Editing a minibinder against a spider CDK2-interacting protein-like target

A phenylalanine, set in a helix with other aromatic residues close by, was the landmark of the site examined here. It belonged to the Cyclin-dependent kinase 2-interacting protein-like sequence from Araneidae, which may represent a single domain of the full protein.

Target sequence: MSSKKLTGNKRIIHDSVVDLYNCIQKWKFLTSDCYSTVKSICLIKQNSLHDEDQNEAEEPISSFSELENLSCELLQKLKKLEAVAEKIRQIPRKLKSVRELSDLQQSTDENFDLELSKLSIICETSTEIEQMYTKEFKMKSNIAKEICILTKESQLTFFEAYWKYEPNIDREIVDSYLKRMIFILELHSQLS

Starting minibinder, 64 residues: MSRFLRRFKPEFLEAFRASIDDDDDDDDDDIDDDDIDFDEMEDAFENGNFRRFFRLLSKYLRSR

Co-folded model of the target and the binder:
Amino acid sequence: MSSKKLTGNKRIIHDSVVDLYNCIQKWKFLTSDCYSTVKSICLIKQNSLHDEDQNEAEEPISSFSELENLSCELLQKLKKLEAVAEKIRQIPRKLKSVRELSDLQQSTDENFDLELSKLSIICETSTEIEQMYTKEFKMKSNIAKEICILTKESQLTFFEAYWKYEPNIDREIVDSYLKRMIFILELHSQLS
Amino acid sequence: MSRFLRRFKPEFLEAFRASIDDDDDDDDDDIDDDDIDFDEMEDAFENGNFRRFFRLLSKYLRSR
């Protein structure tokens, strides 16, 4: 008998941080799924480079058709990842709108200044997270456009590893920022 | 060396270095092997100019 309904703005802030957390988990799942396709593309291209050195000509047609199918598969999976990236992008925009409305509605309450400070922190940390994911998605999209036309094994190996390690996303900072927002909003009891 | 390259694991950069063909050196005279511009390397990577990125990265790794 301890559940207390959140106010309109507090509910929006709470739900936005939960949504951000859930989007980040979905991103992890979707990038792993994309990675399986990236590995398949790289394997086929690496084998094709190997066979050309050994003068086996019958594989180019079969390999081209299979590469075309895998490229289409990767682009379809990237559309799902793009939808997650767009959800992440919208979260700090929504939080900033709530902050602007809160500024206009309050005047002299000391609790208002503390709550606005908390909201400003949440806006800043969610924006930094969003920028990491926006940059990483753009890079994955660029890689997907180029990976089938790469001709050197070293380049293929580089991008296969890049997909896995996601250098634009600092996982320690993301985890730290999520914990900070969860602590500020007292979400531990609701997420546990 | 640069913040950009430190984001990649060292063993990964070493594997890439080992896979660079010695005869794949492009005759691109606008790249100075002694003073690789890491900001240009990062910009090329982030803008999807992967031909330039790999040329710069390869020259840097060969010079080590």

All structures and all effects on binding came from computer prediction, and none was measured. The starting binder could not be placed reliably on the target. Each candidate was built from the best design so far, called the reference, and compared with it. Edits always refer to binder positions.

Candidate 1. According to the prediction, S19Y+I20V left the binder about as good at holding the target as before. In binder helix 2, Y19 lay against target E153, S154 and T157, while V20 found no lasting partner. The tyrosine's contacts brought no evident benefit, and the starting design remained the reference.

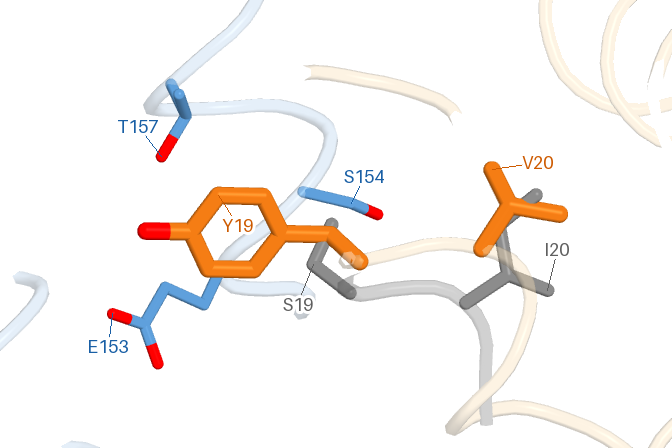
S19Y+I20V beside target E153, S154 and T157, with old side chains in gray, new ones in orange and target residues in blue. In every panel, a dashed line is a polar contact in that particular model; the discussion ignores those that don't recur across predictions.

Candidate 2. For S19A+G48Y, the predicted strength of binding grew greatly. Binder A19 rested on target S154, and Y48, in the loop between binder helices 3 and 4, covered target K138, M139 and N142. A ring can bury the methionine and the lysine's hydrocarbon stem as glycine cannot, which plausibly helped, although the two edits were not separated. This became the reference.

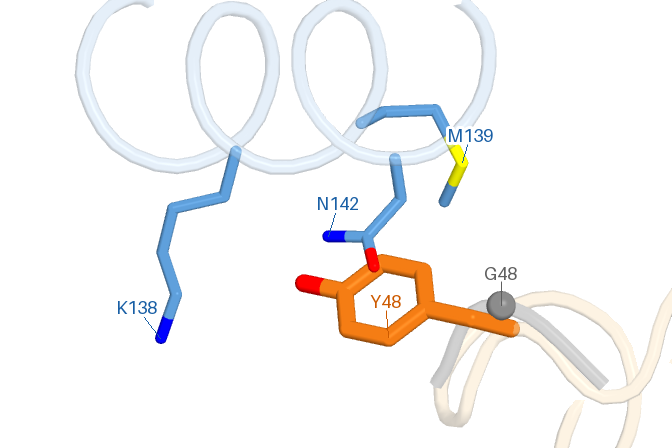
G48Y beside target K138, M139 and N142.

Candidate 3. After A15L+Y48G, the binder was predicted to bind far more loosely. In helix 2, L15 pressed on target T157, which alanine had only grazed, but G48 gave up target K138 and M139 and scarcely reached N142. New contacts from binder A19 and the E46 backbone apparently could not make up for the missing ring. Neither edit was kept.

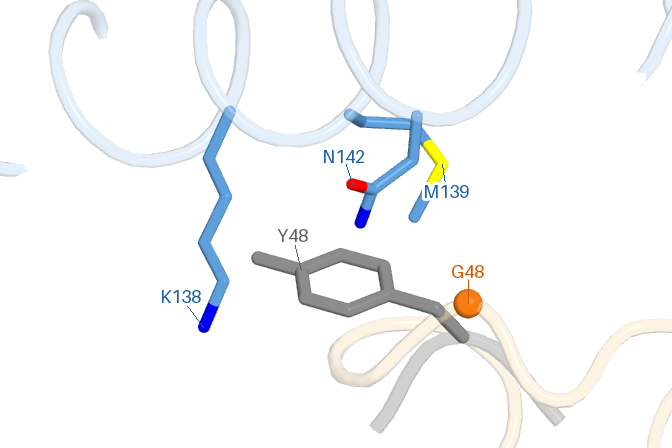
Y48G beside target K138, M139 and N142.

Candidate 4. The prediction was that A19R+D23R+F45A made the binder much worse at holding the target. R19 formed a salt bridge with target E153, but R23 lost the loop aspartate's packing on target K152 and its hydrogen bonds to S154. In helix 3, A45 only brushed target M139, where phenylalanine had met M139, F158 and Y162. Either loss could have outweighed the new charge pair, and the reference stood.

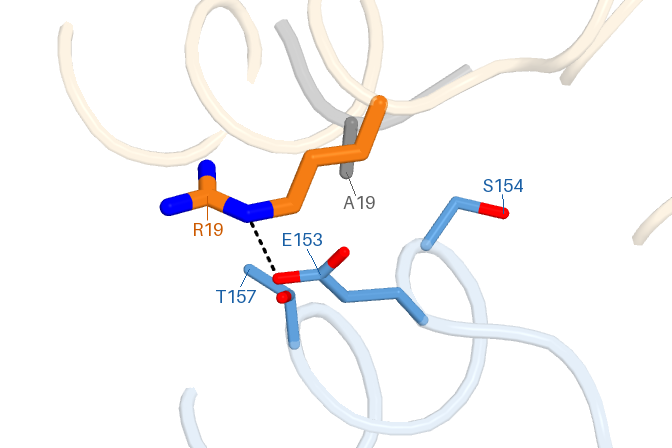
A19R beside target E153, S154 and T157.

Candidate 5. For F50T+F54L, computed binding strength shrank sharply, and the binder no longer had a dependable placement. In the reference, binder helix 4 had set F50 against target M139, N142, I143, E146 and F159, and F54 against Q155, F158 and F159. Smaller side chains, one of them polar, probably filled this largely hydrophobic surface poorly. Both edits were dropped.

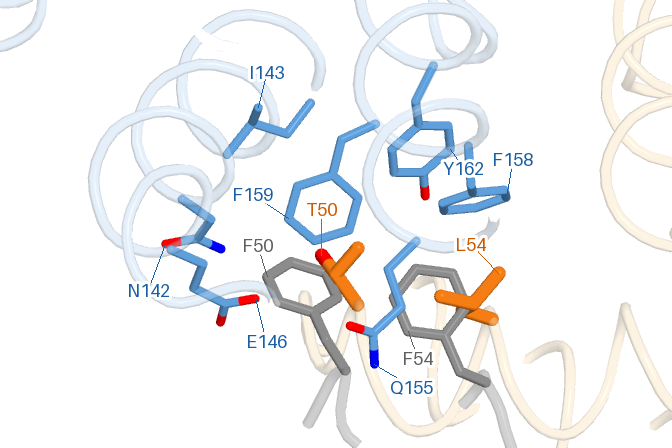
F50T+F54L beside target N142, I143, E146, Q155, F158, F159 and Y162.

Candidate 6. After R7G+A19Q+F45Y, the modelled binder held on far more loosely. G7, in helix 1, escaped the like charge of target K135 but lost a hydrogen bond to N168. Q19 spread across target E153, S154 and T157. Y45 kept target M139 and Y162 but left F158, and binder F8 came off Y162. Disturbed aromatic packing was one possible cause, though no edit could be singled out. None was kept.

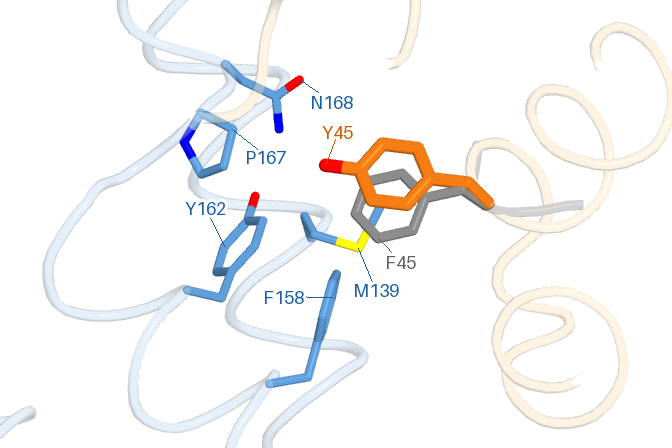
F45Y beside target M139, F158, Y162, P167 and N168.

Candidate 7. According to the prediction, A19D+I20V made the binder much worse at holding the target. D19 gained hydrogen bonds to target T157 and the S154 backbone, but brought its negative charge close to E153. V20, like the isoleucine before it, only skimmed S154. Repulsion and the cost of partly burying a carboxylate may have exceeded what the hydrogen bonds returned. The reference was unchanged.

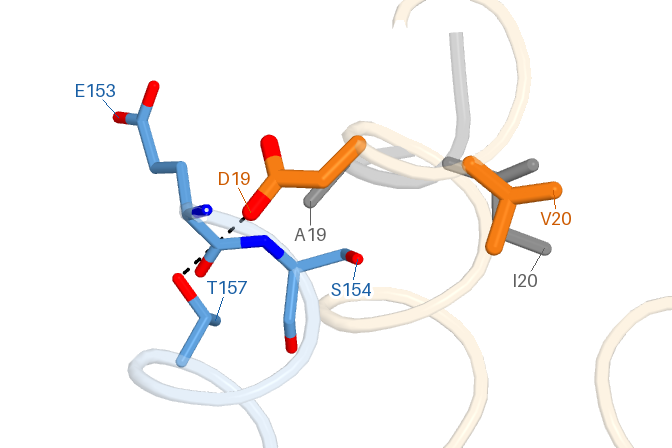
A19D+I20V beside target E153, S154 and T157.

Candidate 8. For E46N+Y48E, the expected strength of binding fell steeply, and the complex had no trustworthy arrangement. The edits removed both the helix 3 glutamate that paired with target K135 and the ring that covered K138, M139 and N142. A glutamate at 48 might in principle have paired with K138, but charge did not appear to substitute for packing. The pair was discarded.

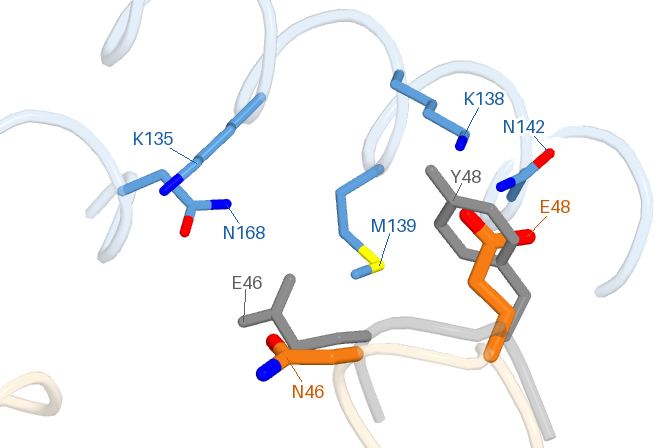
E46N+Y48E beside target K135, K138, M139, N142 and N168.

Candidate 9. After F16Q+D23L, the binder was predicted to bind more loosely. Q16, in helix 2, still met target F158 but lost S154. L23 leaned on S154, yet gave up the aspartate's hydrogen bonds and its contact with target K152. The pair had put a polar group against an aromatic ring and a hydrocarbon against a polar site, and either mismatch could have mattered. The reference stayed.

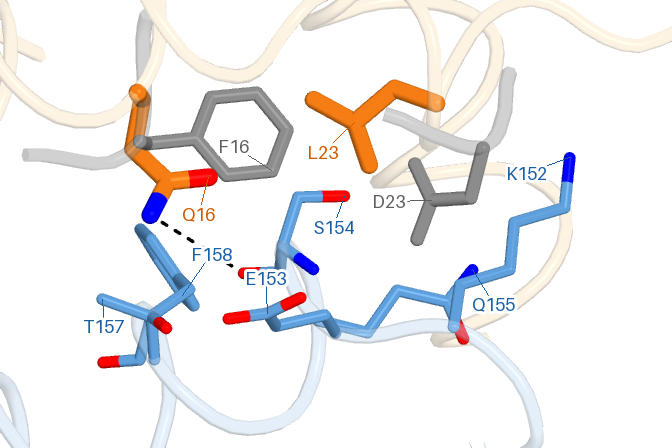
F16Q+D23L beside target K152, E153, S154, Q155, T157 and F158.

Candidate 10. In the prediction, F16P+Y48A+L57F left the binder much less able to hold the target. P16 touched target T157 and F158, though proline tends to strain a helix. A48 retained only target N142, and binder F50 lost target I143. In helix 4, F57 met target F158 just as leucine had. The lost rings at 16 and 48 seemed the likelier causes, and nothing was carried forward.

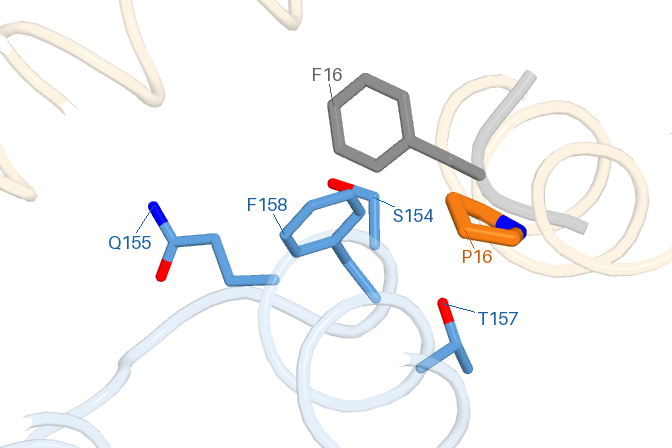
F16P beside target S154, Q155, T157 and F158.

Candidate 11. For F16N+E46K, modelled binding strength dropped greatly. N16 kept target F158 but not S154, and the charge reversal at 46 broke the salt bridge with target K135, leaving a glancing contact with M139. Binder R7 and D23 also lost hydrogen bonding, to target N168 and S154 respectively. The damage seemed to reach beyond the edited positions, and the reference was retained.

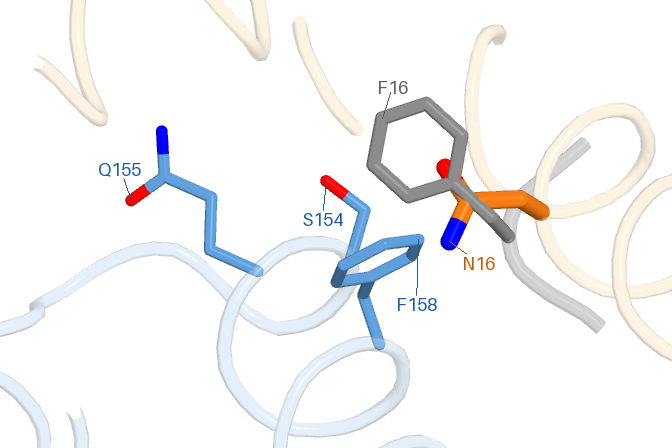
F16N beside target S154, Q155 and F158.

Candidate 12. After F12M+F16Y, the binder was expected to bind tighter. In helix 2, M12 kept the phenylalanine's contacts with target F158, A161, Y162 and Y165 and also reached P167. Y16 stayed on target S154 and F158, while binder F50 lost target I143. Flexible methionine may have fitted among the target's rings more easily, although the added hydroxyl at 16 could also have contributed. Both edits entered the reference.

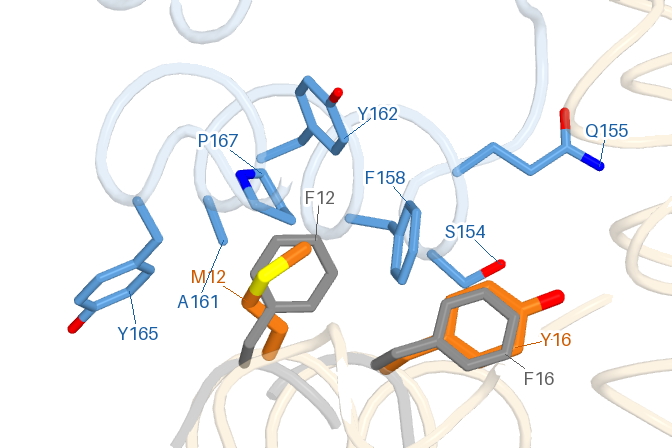
F12M+F16Y beside target S154, Q155, F158, A161, Y162, Y165 and P167.

Candidate 13. According to the prediction, D23N+Y48L made the binder worse at holding the target. Though similar in shape to aspartate, N23 lost both target K152 and the hydrogen bond to S154, suggesting that the negative charge helped seat this loop. L48 reached target N142 but not K138 or M139, and binder F50 slipped off N142. Neither edit was adopted.

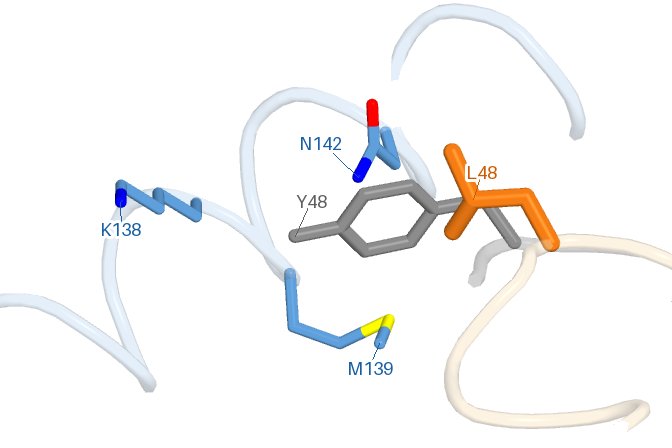
Y48L beside target K138, M139 and N142.

Candidate 14. For K9P+I20L+D22N, predicted binding strength grew. P9 lay on target Y165 as lysine had, perhaps while stiffening its loop. L20 settled onto target S154, and N22 packed and hydrogen-bonded with target E153, which had probably repelled the unengaged aspartate. Binder A19 also reached E153 and D23 gained hydrogen bonds to the backbone of E153 and S154, although M12 lost target P167. The three edits shared the credit and formed the new reference.

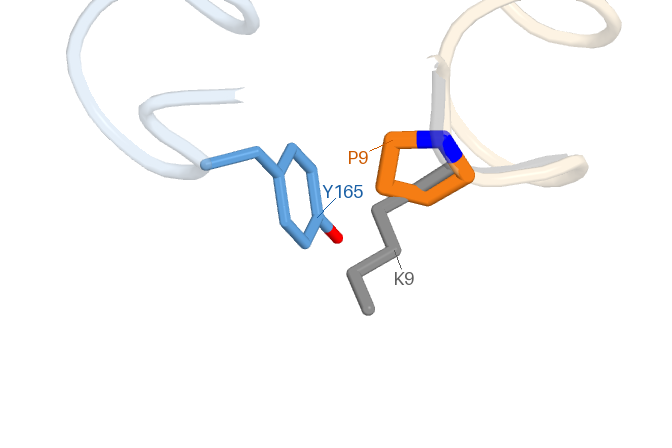
K9P beside target Y165.

Candidate 15. After F50L+F54V, the binder was computed to bind more loosely. L50 and V54 touched the same target residues as the phenylalanines, and contacts elsewhere were both gained and lost, so the contacts alone did not explain the result. Smaller aliphatic groups may have covered the surface around target F159 less fully, consistent with candidate 5. The reference kept both rings.

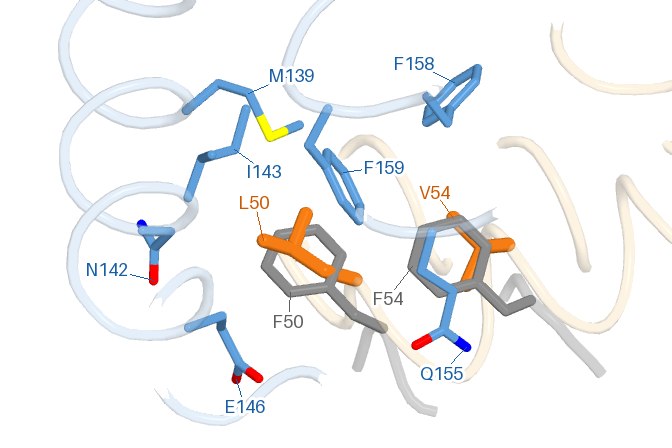
F50L+F54V beside target M139, N142, I143, E146, Q155, F158 and F159.

Candidate 16. The prediction was that F8Y+Y48G made the binder much worse at holding the target. Y8 preserved its loop's contacts with target F158, Y162 and P167, whereas G48 again lost K138 and M139 and hardly met N142. Among other shifts, binder F50 left M139 and binder E42 formed a salt bridge with target K135. The missing ring at 48 was the more plausible cause, though a cost from Y8 was not excluded. The edits were rejected.

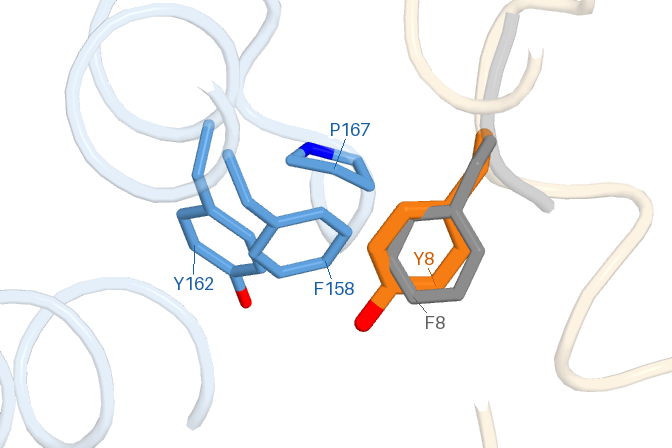
F8Y beside target F158, Y162 and P167.

The best design overall was candidate 14, carrying K9P+F12M+F16Y+S19A+I20L+D22N+G48Y. It was predicted to bind far better than the start, with a confidently modelled interface.

Final sequence: MSRFLRRFPPEMLEAYRAALDNDDDDDDDDIDDDDIDFDEMEDAFENYNFRRFFRLLSKYLRSR

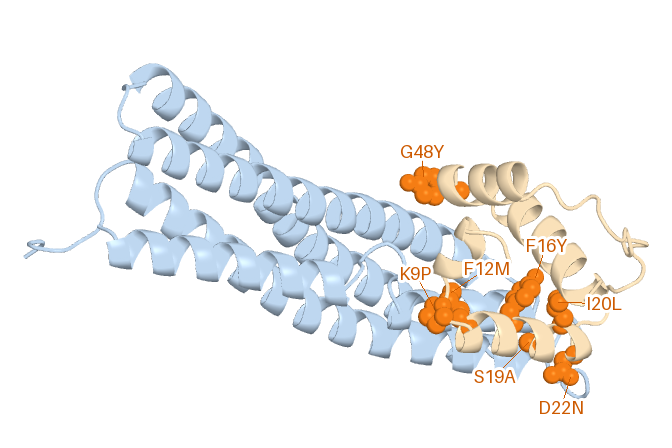
The whole final complex, with the target in pale blue, the binder in pale orange and side chains that differ from the start as orange spheres.

The predictions favored broad hydrophobic coverage of target F158 and its neighbours. Binder F8, M12, Y16, F53, F54 and L57 surrounded F158, while F45 and F50 extended the cover toward target M139. Aromatic side chains were preferred at binder positions 16, 45, 50 and 54, with methionine at 12. Tyrosine at 48, over target K138, M139 and N142, had the most consistent support: every candidate that replaced it fared worse, although each also carried another edit.

Around that core, the predictions favored acidic binder residues facing target lysines, with E46 at K135 and D23 and D25 at K152. Near target E153 and S154 they favored a small alanine at binder position 19, leucine at 20 and a neutral amide at 22, the last two arriving together with proline at 9. The changes to avoid, judged from combined edits, were shrinking the interface rings, placing bulk or charge at 19, and removing the acids at 23 or 46. A new salt bridge or hydrogen bond never rescued a candidate that had lost the ring at 45 or 48.